# Substitutions in a nanobody directed at an anti-sigma factor antagonist

An arginine projected from one helix of the target, an anti-sigma factor antagonist from a Chloroflexota bacterium, at the edge of a largely nonpolar patch. A nanobody modelled against this patch was altered one residue at a time, and each mutant was compared with the template, the best design up to that point. All structures and binding outcomes came from a structure prediction model, and none was measured in an assay.

Target sequence: MELNIREYKRANVVRVTGRVDASVAPKFEEALQQQVEGGHAHLILEMDGTDYISSAGVRALISAQKALKAKGGAVLLAQPSSRVKEVLDIAGLDALFQTFADTEAALGSV

Starting nanobody: DVQLQASGGGSVQAGGSLRLSCVASQNIRNFLSMGWYRQVPGSQRERVALIVDDLGFYAGSVEGRFTISRDNAKNSIYLQMNNLKPEDSAVYYCRAGGDSYYWGQGTQVTVSS

Backbone model:
Amino acid sequence: MELNIREYKRANVVRVTGRVDASVAPKFEEALQQQVEGGHAHLILEMDGTDYISSAGVRALISAQKALKAKGGAVLLAQPSSRVKEVLDIAGLDALFQTFADTEAALGSV
Amino acid sequence: DVQLQASGGGSVQAGGSLRLSCVASQNIRNFLSMGWYRQVPGSQRERVALIVDDLGFYAGSVEGRFTISRDNAKNSIYLQMNNLKPEDSAVYYCRAGGDSYYWGQGTQVTVSS
């Protein structure tokens, strides 16, 4: 798993590359919580390069979403891979996160 | 092999309350999510409420009136439905999701004017 973080005026953007499996899920959660604590109400995840996400990784997304909603914001998914979409759909979470065709669209929404 | 048994449906007048229960055949901590869906004849099932760990999420039409909860010791989730309206009449289904998904049998809720 590789994480690349960029800050924009109204959101942080995190590119998630590779596999968010159970072994790296604690690091993934920590990184998201640092962005939640960092002051922006919106967190954009670029997930076109995310090959897999575990249940623990999805729980990290849900925790970030709840915390950001308390600040009037949300987690936004940019270009989620077909595998990420499938995992969310099977879990019944496909409508929980707003998705966008690319990062520019997600940034335009905030 | 996962079985979900939904119960607690019935008939009630508008403004009334009902509590639905869904008992799972295995430890509900094994699921990423559980939730309640409803369906009226001729329509698709719609998500009413979802629970992940202790975090509840609701459809806008039921927010503030319905509460989802879970009891790990009883392998159960619940839907407390308050201030029921005729448009809440439907068959209610529980669902468990994770690496796979499973549906329970429906329980009928009928709200009369």

Residues were numbered sequentially along each chain, without an antibody numbering scheme. On the target, that arginine, Arg59, lay in a helical stretch with Ser55, Val58, Ile62, Gln65, Lys66 and Lys69. A second helical segment, Asp89 to Ala91, led into a loop running from Gly92 to Leu96. The nanobody met this surface with all three complementarity-determining regions (CDRs) and with framework residue Arg47, which formed a salt bridge to target Asp94.

## Glutamate in place of Leu50

Leu50, in the nanobody's CDR2, rested against target Leu93. Substituting glutamate was predicted to impair binding. The new side chain only grazed target Ala91, Gly92 and Leu93, and its charge was probably poorly accommodated beside nonpolar groups and backbone carbonyls.

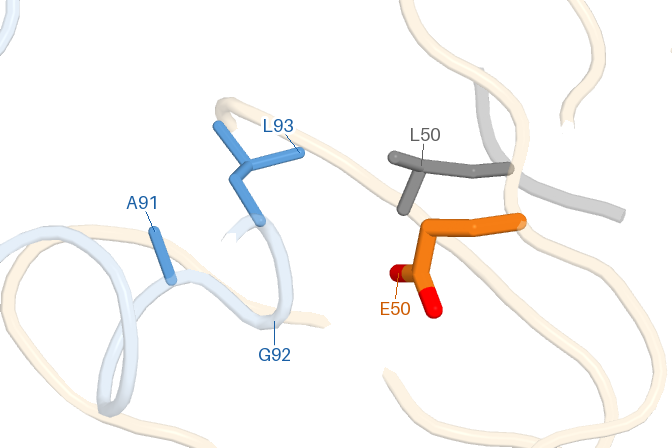
Glutamate in place of Leu50 beside target Ala91, Gly92 and Leu93, with the old side chain gray, the new one orange and target residues blue. The close-ups each come from a single predicted structure, whose polar contacts are dashed; only those that persist from model to model count as bonds in the text.

## Glutamine in place of Leu50

The same leucine, with its contact to target Leu93, was next exchanged for glutamine. Predicted affinity was essentially unchanged. Gln50 hydrogen-bonded to the backbone of target Gly92, which may have offset the lost packing. Since the neutral amide was tolerated, glutamate's charge was the likelier cause of its penalty.

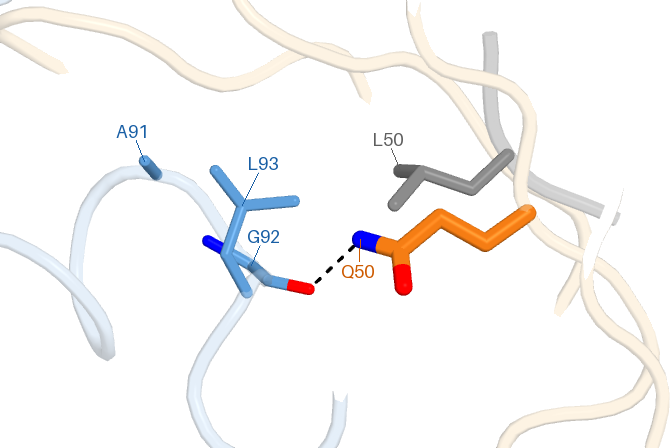
Glutamine in place of Leu50, with target Ala91, Gly92 and Leu93.

## Threonine in place of Gly56

Gly56 of CDR2 had no lasting contact with the target. Threonine here was predicted to boost binding greatly, and this mutant became the template. Thr56 also stayed clear of the target, but its neighbors rearranged. Nanobody Asp53 left target Arg59 and joined Asp54 in salt bridges to target Lys66, while Val52 took over from Leu50 against target Leu93. Replacing flexible glycine with a branched residue may have steadied a loop shape that fitted better.

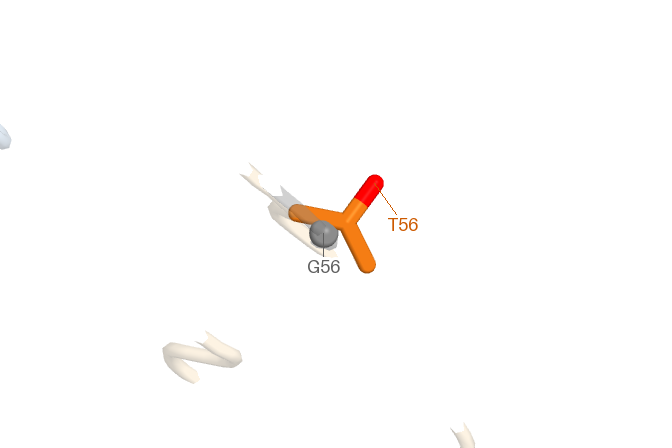
Threonine in place of Gly56, with the old binder laid onto the new pose and no target residue close enough to draw.

## Asparagine in place of Arg95

In the new template, Arg95 of CDR3 hydrogen-bonded to the backbone of target Asp89 and Ile90. With asparagine in its place, predicted affinity was far lower, and the model could not place the nanobody reliably. Carbonyls at the end of a helix suit a positively charged donor, and asparagine presumably lacked both the charge and the reach.

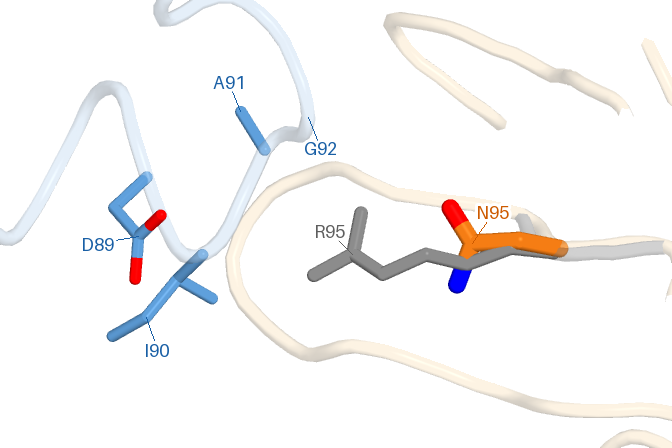
Asparagine in place of Arg95, laid onto the earlier design's pose, with target Asp89 to Gly92.

## Leucine in place of Arg95

Leucine offered a nonpolar alternative to the arginine that held the backbone of target Asp89 and Ile90. It was predicted to diminish binding severely, again leaving the pose uncertain. Hydrocarbon bulk apparently could not stand in for the hydrogen bonds.

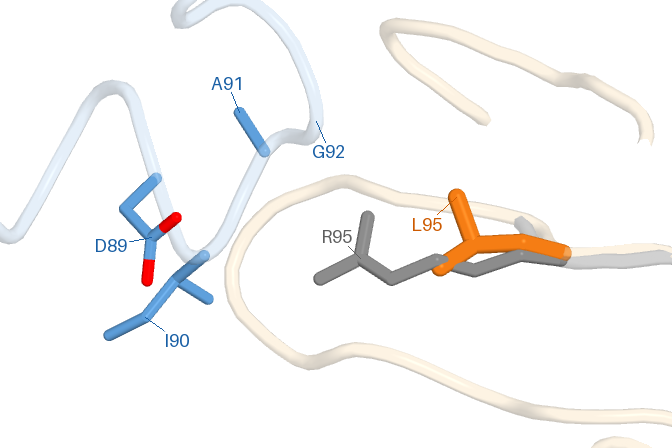
Leucine in place of Arg95, laid onto the earlier design's pose, with target Asp89 to Gly92.

## Glycine in place of Ser33

Ser33 of CDR1 formed a hydrogen bond with the backbone of target Ala91. Changing it to glycine made little difference to predicted binding, and the template was kept. Gly33 merely brushed target Ala91 and Leu93, which suggested that the serine's bond was dispensable.

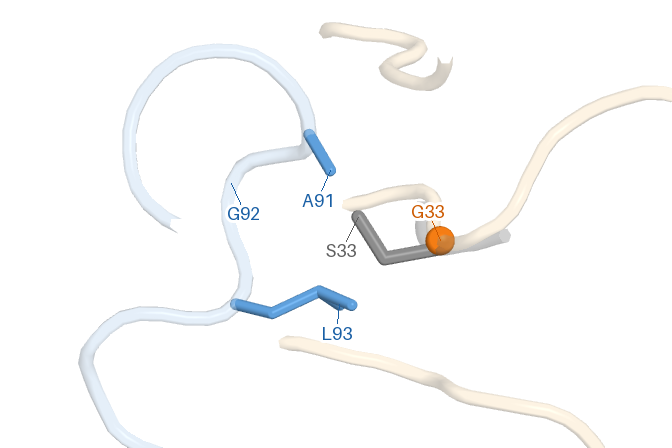
Glycine in place of Ser33, with target Ala91, Gly92 and Leu93.

## Threonine in place of Arg95

Threonine put a short, hydroxyl-bearing side chain where Arg95 had reached the backbone of target Asp89 and Ile90. This substitution was expected to reduce affinity sharply. Thr95 made no persistent contact, and nanobody Asp99 lost its hydrogen bond to target Ser55. New contacts from nanobody Arg29 to target Arg59 and from Tyr101 to target Gly92 did not compensate. All three replacements pointed to a need for arginine's long, charged side chain.

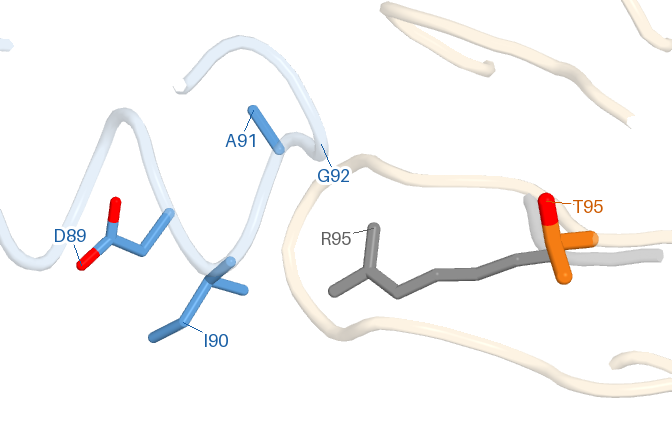
Threonine in place of Arg95, with target Asp89 to Gly92.

## Asparagine in place of Leu32

Leu32 of CDR1 nestled among target Val58, Arg59, Ala91 and Leu93, spanning both helical segments. Asparagine was predicted to impair binding heavily. It retained contact with only Val58 and Ala91, and burying a polar amide in this mostly nonpolar hollow was probably costly.

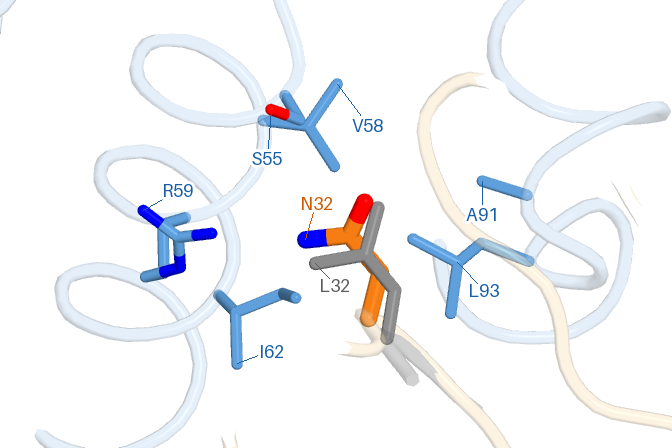
Asparagine in place of Leu32, with target Ser55, Val58, Arg59, Ile62, Ala91 and Leu93.

## Phenylalanine in place of Leu55

Leu55 of CDR2 lay along target Lys66. Predicted affinity was lower with phenylalanine, although the ring reached target Ile62 as well as Lys66. Nanobody Asp53 returned from Lys66 to target Arg59, and Leu50 displaced Val52 at target Leu93. The larger side chain thus seemed to undo part of the rearrangement that had accompanied Thr56.

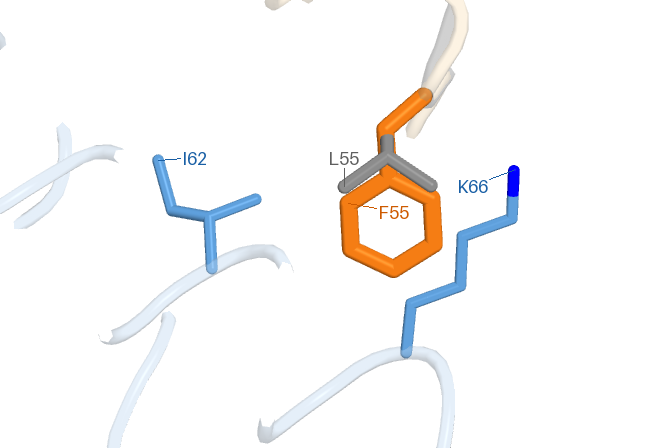
Phenylalanine in place of Leu55, with the old binder laid onto the new pose beside target Ile62 and Lys66.

## Isoleucine in place of Tyr101

Tyr101 of CDR3 made only glancing contact with target Ile90. Its replacement by isoleucine was predicted to diminish binding. Ile101 actually sat more fully against Ile90, so the contacts did not explain the result.

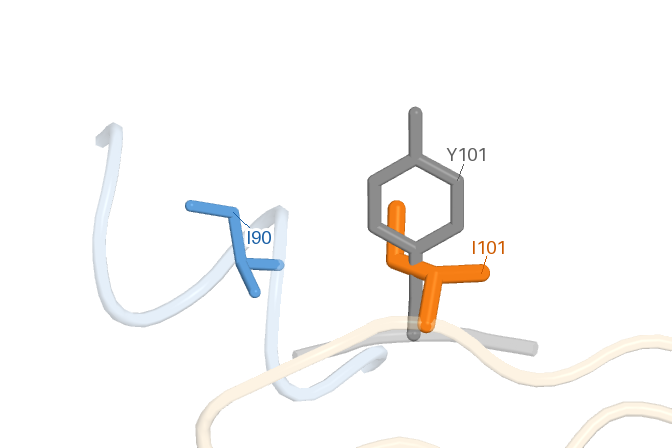
Isoleucine in place of Tyr101, with target Ile90.

## Serine in place of Gly97

Gly97, also in CDR3, skimmed target Ile90 and Ala91. Serine was expected to reduce affinity by a wide margin. Its own contacts were just as faint, but the wider interface shifted. Nanobody Arg95 lost its bond to target Asp89, Asp53 parted from target Lys66, and Val52 left target Leu93, although new hydrogen bonds formed elsewhere. The loop may have needed glycine's small size or backbone freedom to position Arg95.

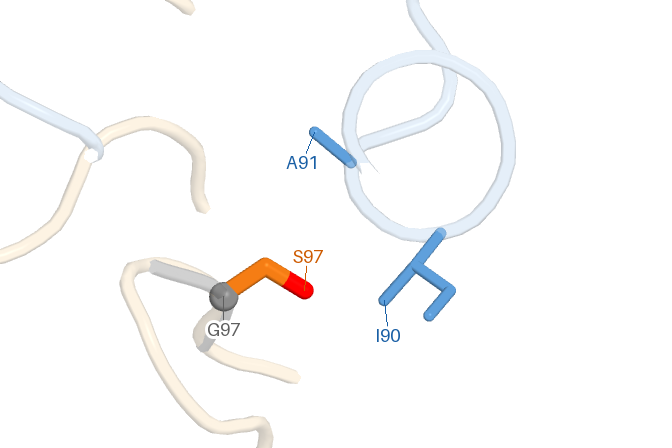
Serine in place of Gly97, with the old binder laid onto the new pose beside target Ile90 and Ala91.

## Lysine in place of Phe57

Phe57 of CDR2 leaned on target Leu96. Lysine in this position was predicted to improve binding, and the mutant became the template. Lys57 lightly touched target Ala95 and Leu96, while nanobody Val52 and Leu55 both gained contact with Leu96, and Leu55 also met target Gln65. Removing the ring probably let these neighbors settle closer.

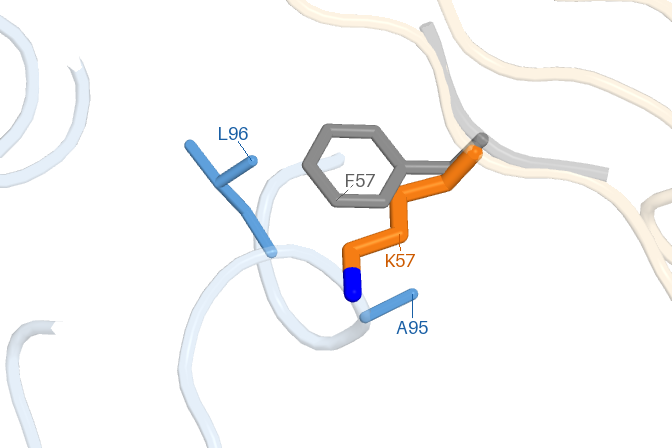
Lysine in place of Phe57, with target Ala95 and Leu96.

## Tryptophan in place of Phe31

Phe31 of CDR1 was in marginal contact with target Arg59. For the tryptophan mutant, predicted affinity was lower. Trp31 and neighboring Asn30 gained backbone hydrogen bonds to Arg59, but nanobody Leu32 lost target Ala91 and Leu93, and Val52 lost target Ile62. The bulkier ring may have shifted CDR1, sacrificing central packing for bonds at the edge.

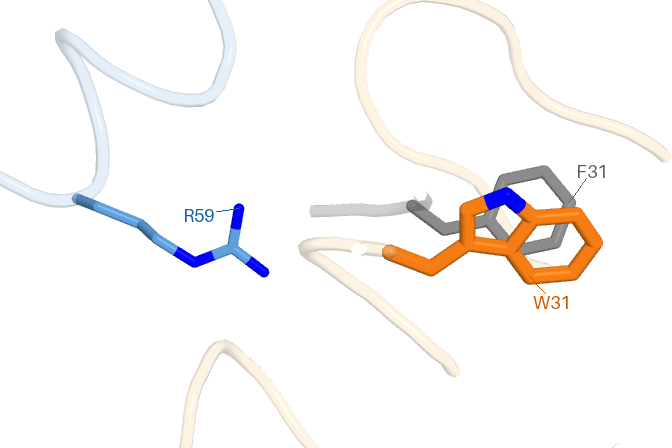
Tryptophan in place of Phe31, with the old binder laid onto the new pose beside target Arg59.

## Alanine in place of Val52

Val52 of CDR2 by then pressed against target Ile62, Leu93 and Leu96. Trimming it to alanine was expected to enhance affinity, and the substitution was carried into the template. Ala52 touched the same residues only lightly, and packing was also lost between nanobody Leu32 and target Leu93 and between Asp53 and target Lys66. Relief of crowding was possible, but the contacts did not account for the gain.

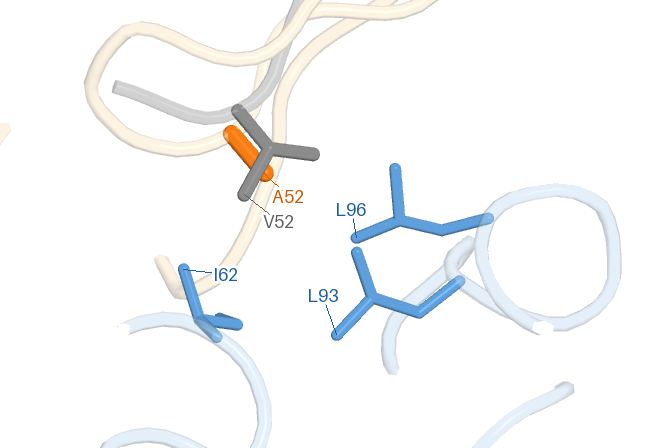
Alanine in place of Val52, with target Ile62, Leu93 and Leu96.

## Leucine in place of Ser33

In this template, Ser33 bonded to the backbone of target Ala91 and lay against Leu93. Leucine was predicted to impair binding. It contacted target Gly92, Leu93 and Leu96, but nanobody Arg95 lost its bond to target Asp89, and Leu55 moved off Leu96. Because glycine had been tolerated earlier, excess bulk was a likelier cause than the missing hydroxyl.

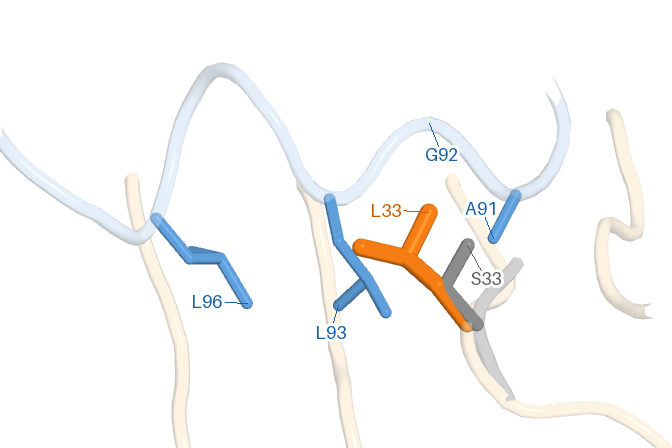
Leucine in place of Ser33, with target Ala91, Gly92, Leu93 and Leu96.

## Phenylalanine in place of Tyr101

Tyr101, still just within reach of target Ile90, was changed to phenylalanine. Predicted affinity stayed about level, and the template stood. Phe101 kept the same faint contact. Together with the isoleucine mutant, this suggested that the ring mattered, perhaps in supporting CDR3, whereas the hydroxyl did not.

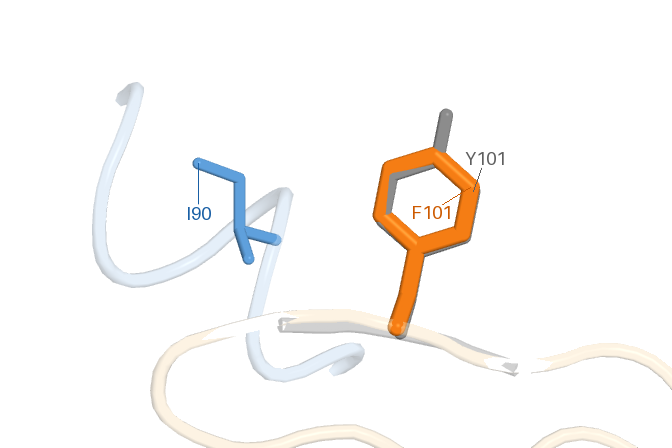
Phenylalanine in place of Tyr101, with target Ile90.

## Aspartate in place of Arg29

Arg29 of CDR1 used its backbone to hydrogen-bond with target Arg59. Reversing its charge with aspartate had no appreciable effect on predicted binding and was not adopted. The backbone bond persisted, which probably explained why the side chain mattered so little.

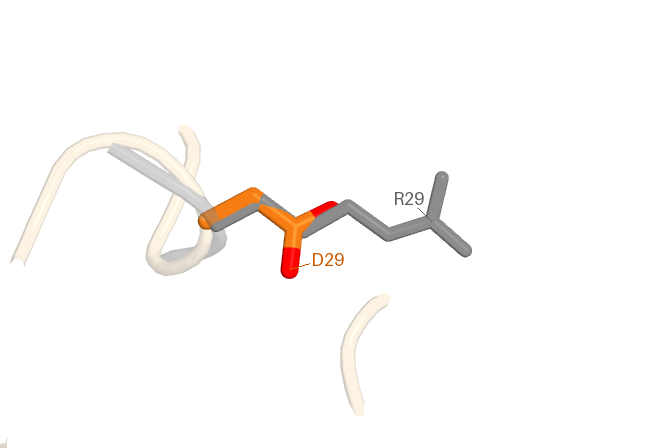
Aspartate in place of Arg29, with no target residue close enough to draw.

## Valine in place of Leu32

Leu32 now lay against target Ser55, Val58, Arg59 and Ala91. Shortening it to valine was predicted to diminish binding. Val32 touched target Ala91 and Leu93 but no longer reached the helix bearing Arg59. Alongside the asparagine mutant, this implied that the position needed both length and nonpolar character.

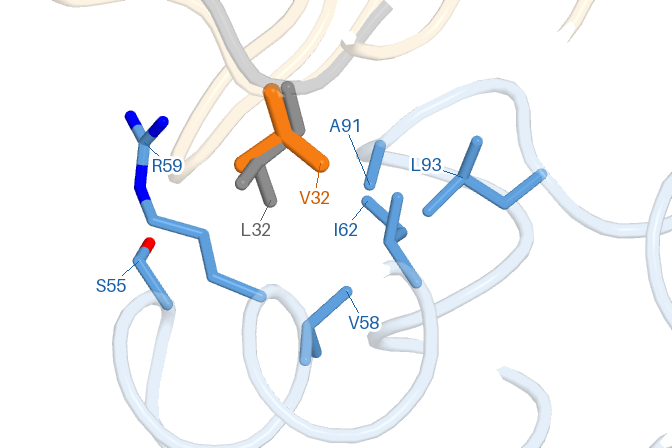
Valine in place of Leu32, with target Ser55, Val58, Arg59, Ile62, Ala91 and Leu93.

## The resulting design and the target's preferences

The best design carried threonine in place of Gly56, lysine in place of Phe57 and alanine in place of Val52, all in CDR2. Its interface was modelled with confidence, and its predicted affinity was far higher than that of the starting nanobody.

Final nanobody: DVQLQASGGGSVQAGGSLRLSCVASQNIRNFLSMGWYRQVPGSQRERVALIADDLTKYAGSVEGRFTISRDNAKNSIYLQMNNLKPEDSAVYYCRAGGDSYYWGQGTQVTVSS

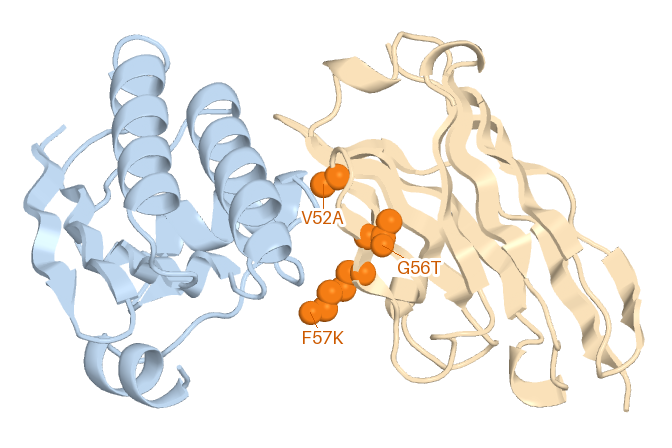
The whole final complex, with the target pale blue, the binder pale orange and side chains that differ from the start shown as orange spheres.

The predictions favored two anchors on the nanobody: arginine at position 95, bonding to the backbone of target Asp89 and Ile90, and leucine at 32, filling the hollow between target Val58, Arg59 and Ala91. In CDR2 they favored threonine at 56, alanine at 52 and lysine at 57, with Leu55 lying against target Gln65, Lys66 and Leu96. Salt bridges from nanobody Asp53 and Asp54 to target Lys66, and from Arg47 to target Asp94, completed the modelled interface, though these residues were never substituted.

Elsewhere on the nanobody, the predictions favored glycine at 97, a small residue at 33, an uncharged one at 50 and an aromatic ring at 101. They argued against shortening either anchor, placing a negative charge at 50, or adding bulk at 31, 33, 55 or 97, where larger side chains tended to disturb their neighbors' contacts with the target.